The target is a thioredoxin domain-containing protein from a flowering plant of the Pentapetalae, and the sequence used may cover just one domain. The binder is a 123-residue nanobody (VHH).

Target sequence: MKGQQQLKKSKVVKIDSRKSWEHHITNATNKGYPVMVHFSAYWCMPSITMNPFFEELASTYQSVLFLNVDVDEVKLPSWKSKPFLPFC

Starting nanobody: EVQLVESGGGVVQPGGSLRLSCAASGFSFSDALMYWYRQAAGIERELIASISLKGLTIYVDSVKGRFTISRDNSENTMYLQMNSLRAEDTGLYYCTAQELIVEGGRLDQPFYWGQGTLVTVSS

In silico complex, binder last:
Amino acid sequence: MKGQQQLKKSKVVKIDSRKSWEHHITNATNKGYPVMVHFSAYWCMPSITMNPFFEELASTYQSVLFLNVDVDEVKLPSWKSKPFLPFC
Amino acid sequence: EVQLVESGGGVVQPGGSLRLSCAASGFSFSDALMYWYRQAAGIERELIASISLKGLTIYVDSVKGRFTISRDNSENTMYLQMNSLRAEDTGLYYCTAQELIVEGGRLDQPFYWGQGTLVTVSS
Repeated sequence: MKGQQQLKKSKVVKIDSRKSWEHHITNATNKGYPVMVHFSAYWCMPSITMNPFFEELASTYQSVLFLNVDVDEVKLPSWKSKPFLPFC
Repeated sequence: EVQLVESGGGVVQPGGSLRLSCAASGFSFSDALMYWYRQAAGIERELIASISLKGLTIYVDSVKGRFTISRDNSENTMYLQMNSLRAEDTGLYYCTAQELIVEGGRLDQPFYWGQGTLVTVSS
């Protein structure tokens, strides 16, 4: 559906807090779903431009939980220094 | 055994064209995100073009309109058509792949690198 469309529901879950992170990780662990995490930051444009690829993956691999974490909004417990961003 | 073998690099004058190929084996090509990286002397590798499983393409601004990434899943091959080449395009061009393997509630996403093919744009 190109350009005429109903807004598709995104399967990628945006993580906006440590509490939300722990909720989704715990739920996926209890249910046995694998998780793929996309870390993004406004100062790392390749991480932002890859967002459509992760939406495509989420629609393709529906047995996988896809999370998007904005590293400037979320401080995770294992975060001792700046997080590694593989596209930057 | 995974292999990504780039070809098509060479010496070309500014304004010229080259077509790079990447022959892939040893993994599920149709389940892989594919990328071209380049590395100029003294500079870190940079992602320049990406293509998704379903053919969605993304380019960095410096190559938009000049380079075209494509893939042929029946031939396990990715291409980079490079037009209007400039001196700053000189570098080693790497084919890379990020395979997605979903089996029995597990997800693996190994990342593979080719050896690179050299592109030299010189007057």

The site is largely hydrophobic. A helical stretch of the target presents M50, F53 and L57 beside the acidic E56 and meets mainly CDR1 and CDR2, the nanobody's first two binding loops. CDR3 covers a neighboring target patch that includes P34, M36, Y61 and V64. Residues are numbered sequentially along each chain, without an antibody numbering scheme. All structures and effects on binding are computed predictions, and none is measured.

## Mutant 1: L33V

The prediction suggests that L33V leaves affinity far lower than in the starting design. In CDR1, L33 rests against target F53 and L57, whereas the valine mutant cannot be placed reliably on the target. Valine is one carbon shorter and probably fails to span these two hydrophobic side chains. Leucine stays.

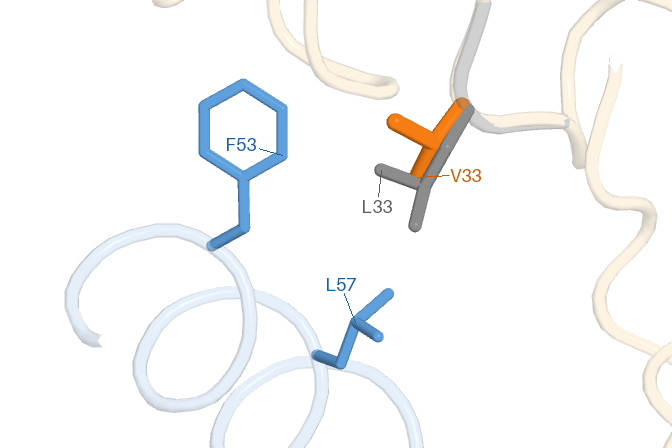
L33V is overlaid on the earlier pose, with the old side chain gray, the new one orange, and target F53 and L57 blue. Throughout, dashed lines are the polar contacts of just the one model drawn; the text follows the consensus of the predictions, so the two can differ.

## Mutant 2: L56R and F111Y

In the modelled complex, the L56R and F111Y mutant binds less favorably than the starting design. L56 in CDR2 lies against target P52 and F53, while F111 in CDR3 has no consistent partner. The mutant yields no trustworthy binding geometry. Putting a charge on a nonpolar patch is a plausible cause, but the two swaps cannot be separated, and both are dropped.

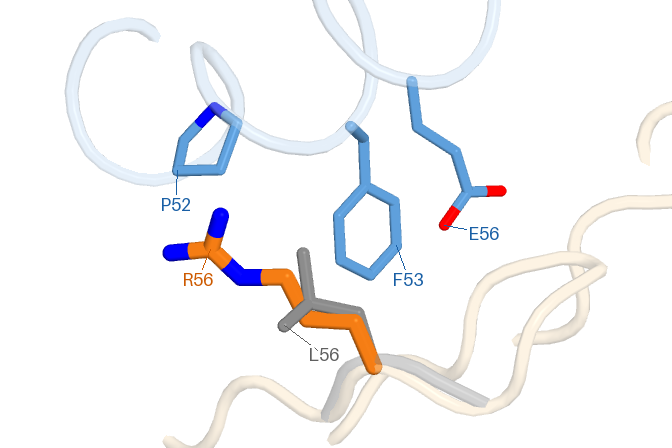
L56R is superimposed on the earlier pose beside target P52, F53 and E56.

## Mutant 3: L100F

By the model's reckoning, the L100F mutant is a stronger binder than the starting design. This CDR3 position touches target M36, L57 and Y61 both before and after the swap. With the partners unchanged, the gain probably comes from the larger aromatic ring filling the space between them more fully. This becomes the best design so far.

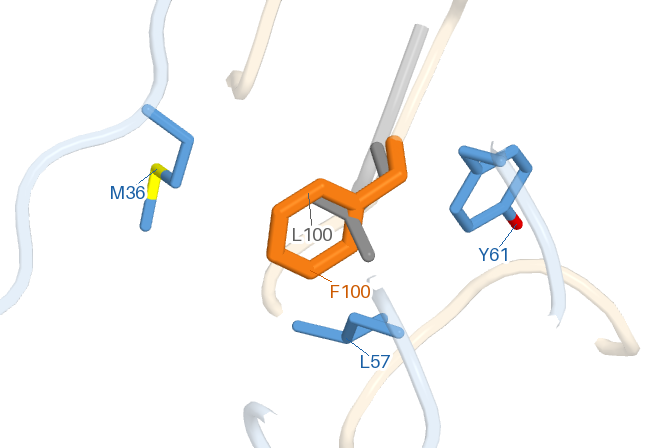
L100F is shown with target M36, L57 and Y61.

## Mutant 4: F29I

In terms of predicted binding, F29I makes the nanobody inferior to the best design so far. Neither side chain at this CDR1 position holds a contact with the target, but nearby binder D31 loses its hydrogen bond to target Y61. The phenylalanine may support the loop's shape from within, and it is retained.

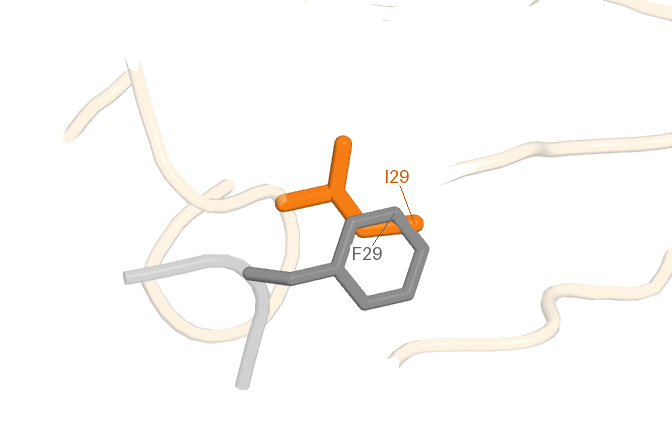
F29I is shown with no target residue near enough to draw.

## Mutant 5: F100M and Q109D

Together, F100M and Q109D are computed to lower affinity sharply. Beforehand, F100 sits among target M36, L57 and Y61, and Q109, also in CDR3, leans on target M36. Afterwards the model finds no dependable placement. Losing the rigid ring, bringing a short acid toward a hydrophobic surface, or both could be responsible. Neither swap is kept.

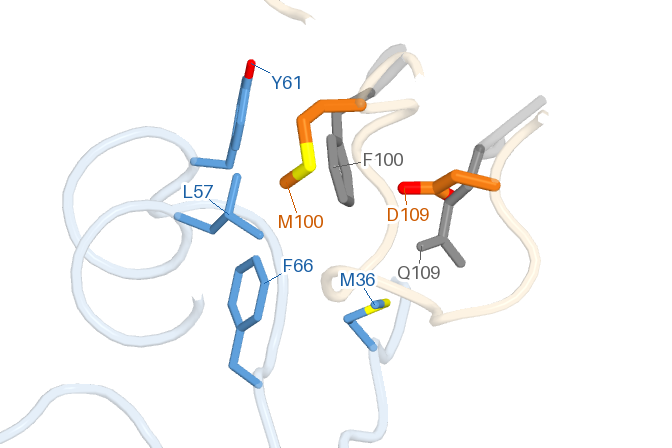
F100M and Q109D are overlaid on the earlier pose with target M36, L57, Y61 and F66.

## Mutant 6: S52Y

S52Y is predicted to be a large setback. S52 in CDR2 does two jobs, fitting against target F53 and hydrogen bonding to target E56. With tyrosine, the arrangement of the complex becomes uncertain. Tyrosine also has a hydroxyl, but carries it at the end of a bulky ring that probably does not fit here. Serine stays.

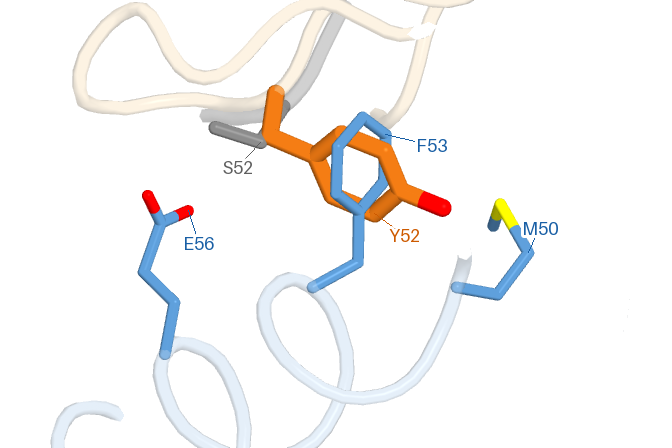
S52Y is laid over the earlier pose near target M50, F53 and E56.

## Mutant 7: L53M and P110F

It would seem from the model that L53M with P110F leaves affinity higher. In CDR2, M53 keeps the backbone hydrogen bond to target E56 and the contact with L57, but no longer meets target Y61. Position 110 in CDR3 has no steady partner as either residue.

Elsewhere, binder L33 now reaches target F84, binder Q98 hydrogen bonds to the F84 backbone, and binder Y35 meets target M50. In exchange, binder D31 loses its bond to target Y61, and binder L47 and V102 part from target F87 and V64, respectively. Removing the proline may let CDR3 settle differently, although this comparison cannot credit either swap alone. Both are carried forward.

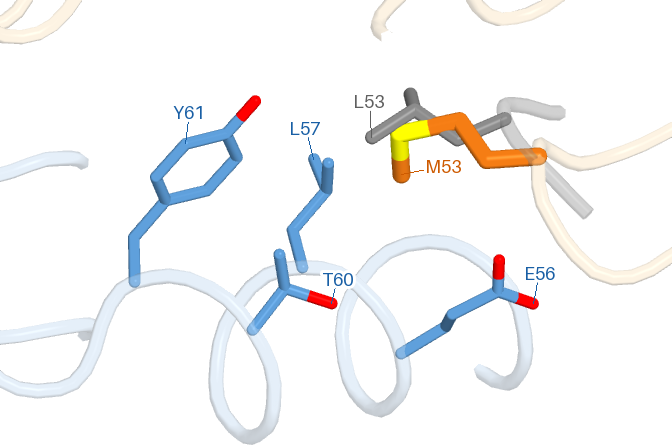
L53M is shown with target E56, L57, T60 and Y61.

## Mutant 8: M53R and K54Y

In the computed complex, the M53R and K54Y mutant binds far less favorably than the best design so far. Both original CDR2 residues hydrogen bond to target E56 through their backbones, while M53 touches target L57 and K54 lies along E56. The mutant has no convincing docked arrangement. Arginine may suit the hydrophobic neighbor poorly, and tyrosine removes a positive charge from directly beside the acid. Both swaps are discarded.

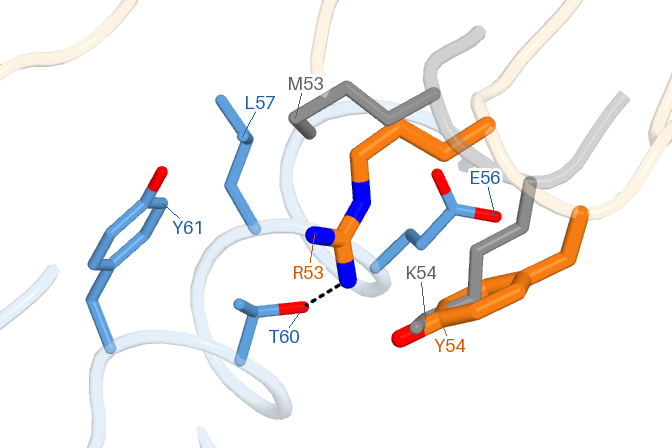
M53R and K54Y appear beside target E56, L57, T60 and Y61.

## Mutant 9: L56I and F100L

The model rates the L56I and F100L mutant a much weaker binder than the best design so far. I56 keeps target F53 but trades P52 for E56. F100, which by now touches target M36, L57, Y61 and F84, gives way to a leucine that reaches only L57 and Y61.

Binder L33 also leaves target F84, and binder Q98 and Q109 lose their hydrogen bonds to the target backbone at F84 and P83. New hydrophobic contacts elsewhere do not compensate. The ring may help hold this target loop against the nanobody. Neither swap is kept.

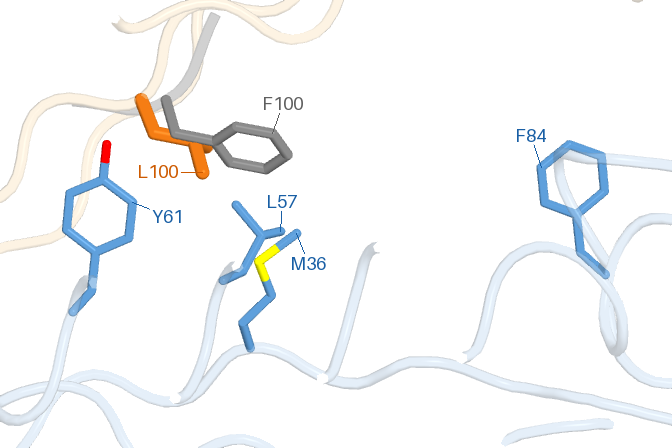
F100L is shown with target M36, L57, Y61 and F84.

## Mutant 10: Q109E

For binding the target, Q109E is expected to make the nanobody far inferior to the best design so far. Q109 hydrogen bonds to the backbone of target P83, whereas E109 only rests on target M36. Binder L33, Q98 and F100 all lose interactions with target F84. Glutamate has nearly the shape of glutamine but cannot donate a hydrogen bond to a backbone carbonyl, which probably explains the loop's release. Glutamine stays.

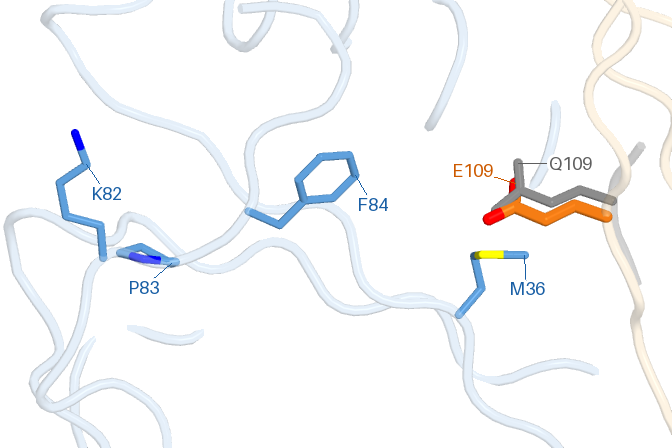
Q109E is shown with target M36, K82, P83 and F84.

## Mutant 11: S50R

The predicted effect of S50R is a steep fall in affinity. The small S50 in CDR2 sits against target F53, and the arginine mutant cannot be positioned with confidence. A long, charged side chain probably finds too little room beside this ring. The swap is rejected.

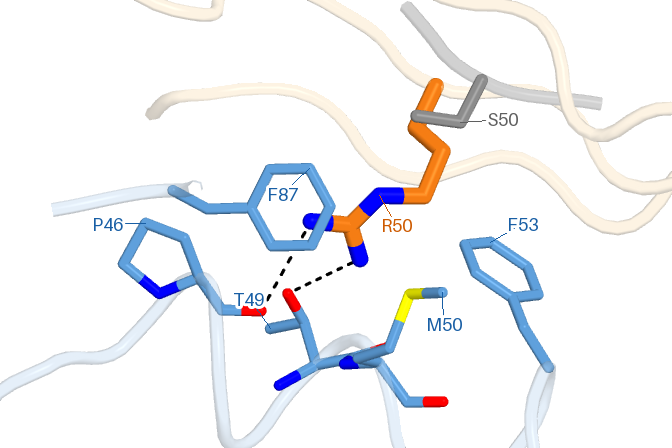
S50R appears with target P46, T49, M50, F53 and F87.

## Mutant 12: L56I

L56I alone is likely a wash for modelled binding. Isoleucine keeps target F53 and gives up P52, while binder V102 regains target V64 and the backbone of binder L107 bonds to target K82. This tolerance suggests that the loss in mutant 9 comes mainly from F100L or from the combination. L56 is retained.

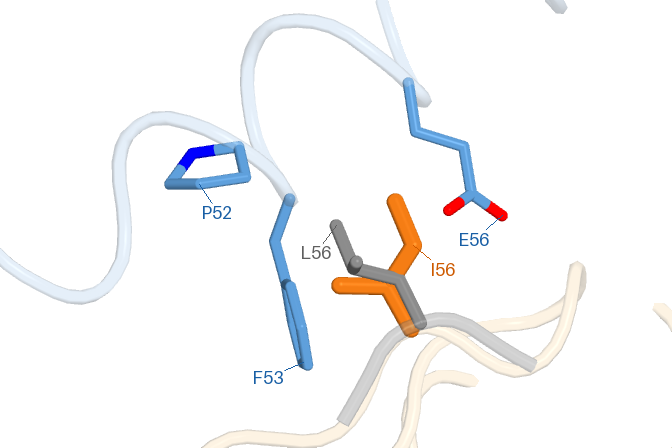
L56I is shown with target P52, F53 and E56.

## Mutant 13: S50G and M53L

S50G with M53L appears to leave predicted affinity higher. G50 only grazes target F53, and the restored L53 keeps its backbone bond to target E56 without methionine's contact with L57. Around them, binder L33, Y35 and L47 gain contacts with target L57, F53 and M50, respectively.

Removing the serine side chain may let these neighbors close in, which would also fit the poor result with arginine at position 50. The contribution of each swap remains unresolved, and both enter the best design so far.

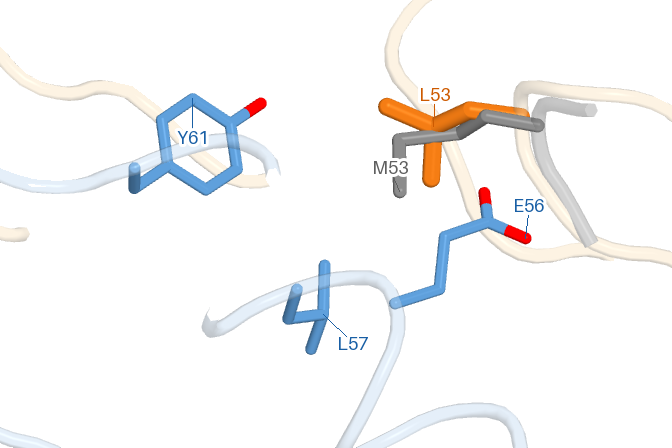
M53L is shown with target E56, L57 and Y61.

## Mutant 14: D31W and L107V

In the modelled complex, the D31W and L107V mutant binds about as favorably as the best design so far. D31 in CDR1 only brushes target Y61, and tryptophan merely skims T60 and Y61. In CDR3, V107 keeps leucine's contacts with target P34, M36 and V64. The interface thus appears little changed, and neither swap is adopted.

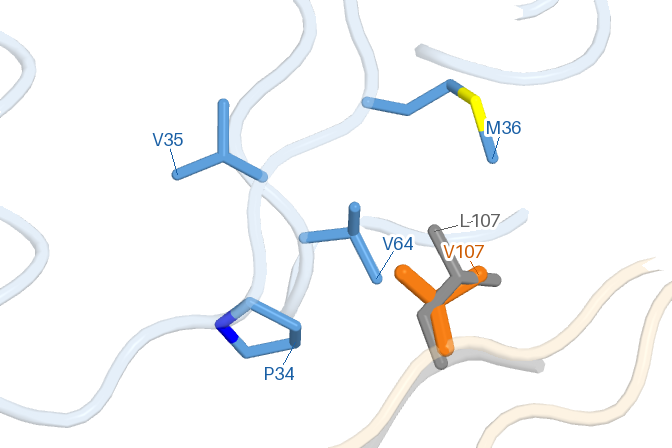
L107V appears with target P34, V35, M36 and V64.

## Mutant 15: Q98V

By the model's estimate, the Q98V mutant is a much weaker binder than the best design so far. Q98 in CDR3 both lies against target F84 and hydrogen bonds to its backbone, while valine makes no lasting contact. Other contacts shift too, with binder L33 leaving target L57 and binder L107 moving from target P34 to Y61 and F66. Valine presumably lacks both the reach and the polar group needed here. Glutamine stays.

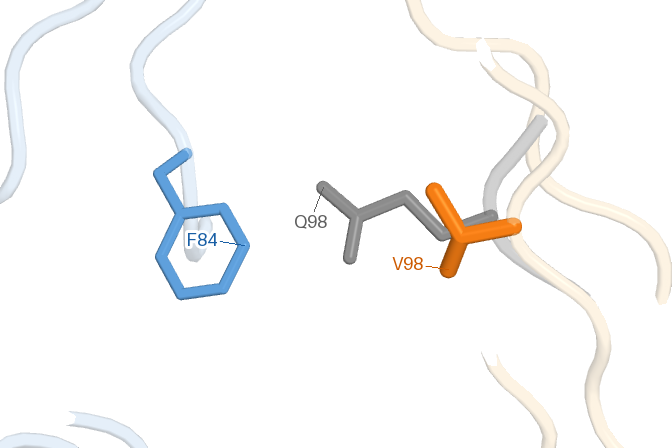
Q98V is shown beside target F84.

## Mutant 16: G104P and Q109E

In predicted binding, G104P with Q109E makes the nanobody inferior to the best design so far. Position 104 in CDR3 has no stable target contact either way. E109 still touches target M36 but loses the bond to the P83 backbone, and binder L33 and Q98 again lose interactions with target F84. The resemblance to mutant 10 points to the glutamate, while the proline's own effect is unknown. Both swaps are dropped.

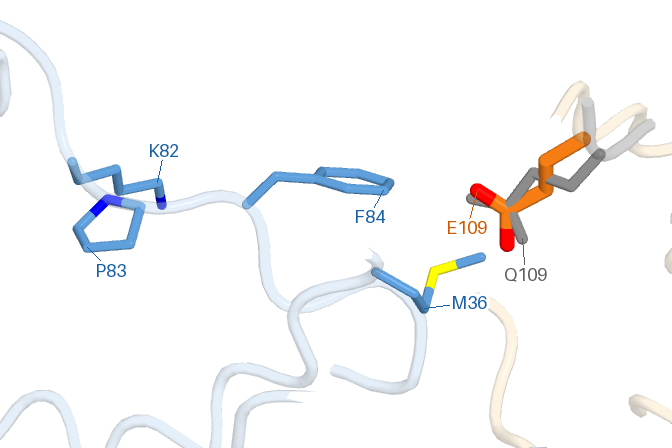
Q109E is drawn among target M36, K82, P83 and F84.

## The final design and the target's preferences

The best design overall is mutant 13, which has a confidently modelled interface and is predicted to bind far better than the start. It carries S50G, L100F and P110F, with position 53 back at leucine.

Final nanobody: EVQLVESGGGVVQPGGSLRLSCAASGFSFSDALMYWYRQAAGIERELIAGISLKGLTIYVDSVKGRFTISRDNSENTMYLQMNSLRAEDTGLYYCTAQEFIVEGGRLDQFFYWGQGTLVTVSS

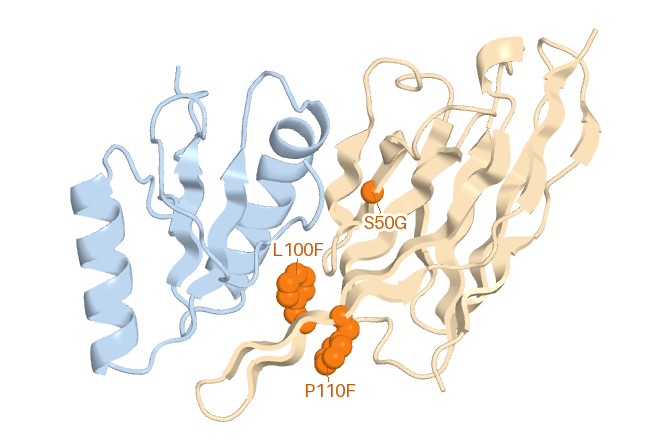
The whole final complex shows the target in pale blue, the binder in pale orange, and side chains that differ from the start as orange spheres.

The predictions favor broad hydrophobic coverage secured by a few precise hydrogen bonds. Binder L33, Y35, L56 and I58 surround target F53, with leucine preferred over valine at 33 and either leucine or isoleucine accepted at 56. An aromatic ring at binder position 100 bridges target L57, Y61 and F84, while aliphatic residues at 102 and 107 cover the patch around target V64. Binder F110 accompanies a predicted gain but has no steady target contact to explain it.

In CDR2, the model prefers small residues at 50 and 52, with S52 and the backbone at 53 and 54 bonding to target E56. In CDR3, it prefers glutamines at 98 and 109, whose amides hold the target backbone at F84 and P83. The predictions argue against bulk at binder positions 50 and 52, an acid at 109, a short nonpolar residue at 98, and replacing F29 with isoleucine. More tentatively, since the evidence comes from paired swaps, they also disfavor arginine at binder positions 53 and 56, next to the target's hydrophobic helical face.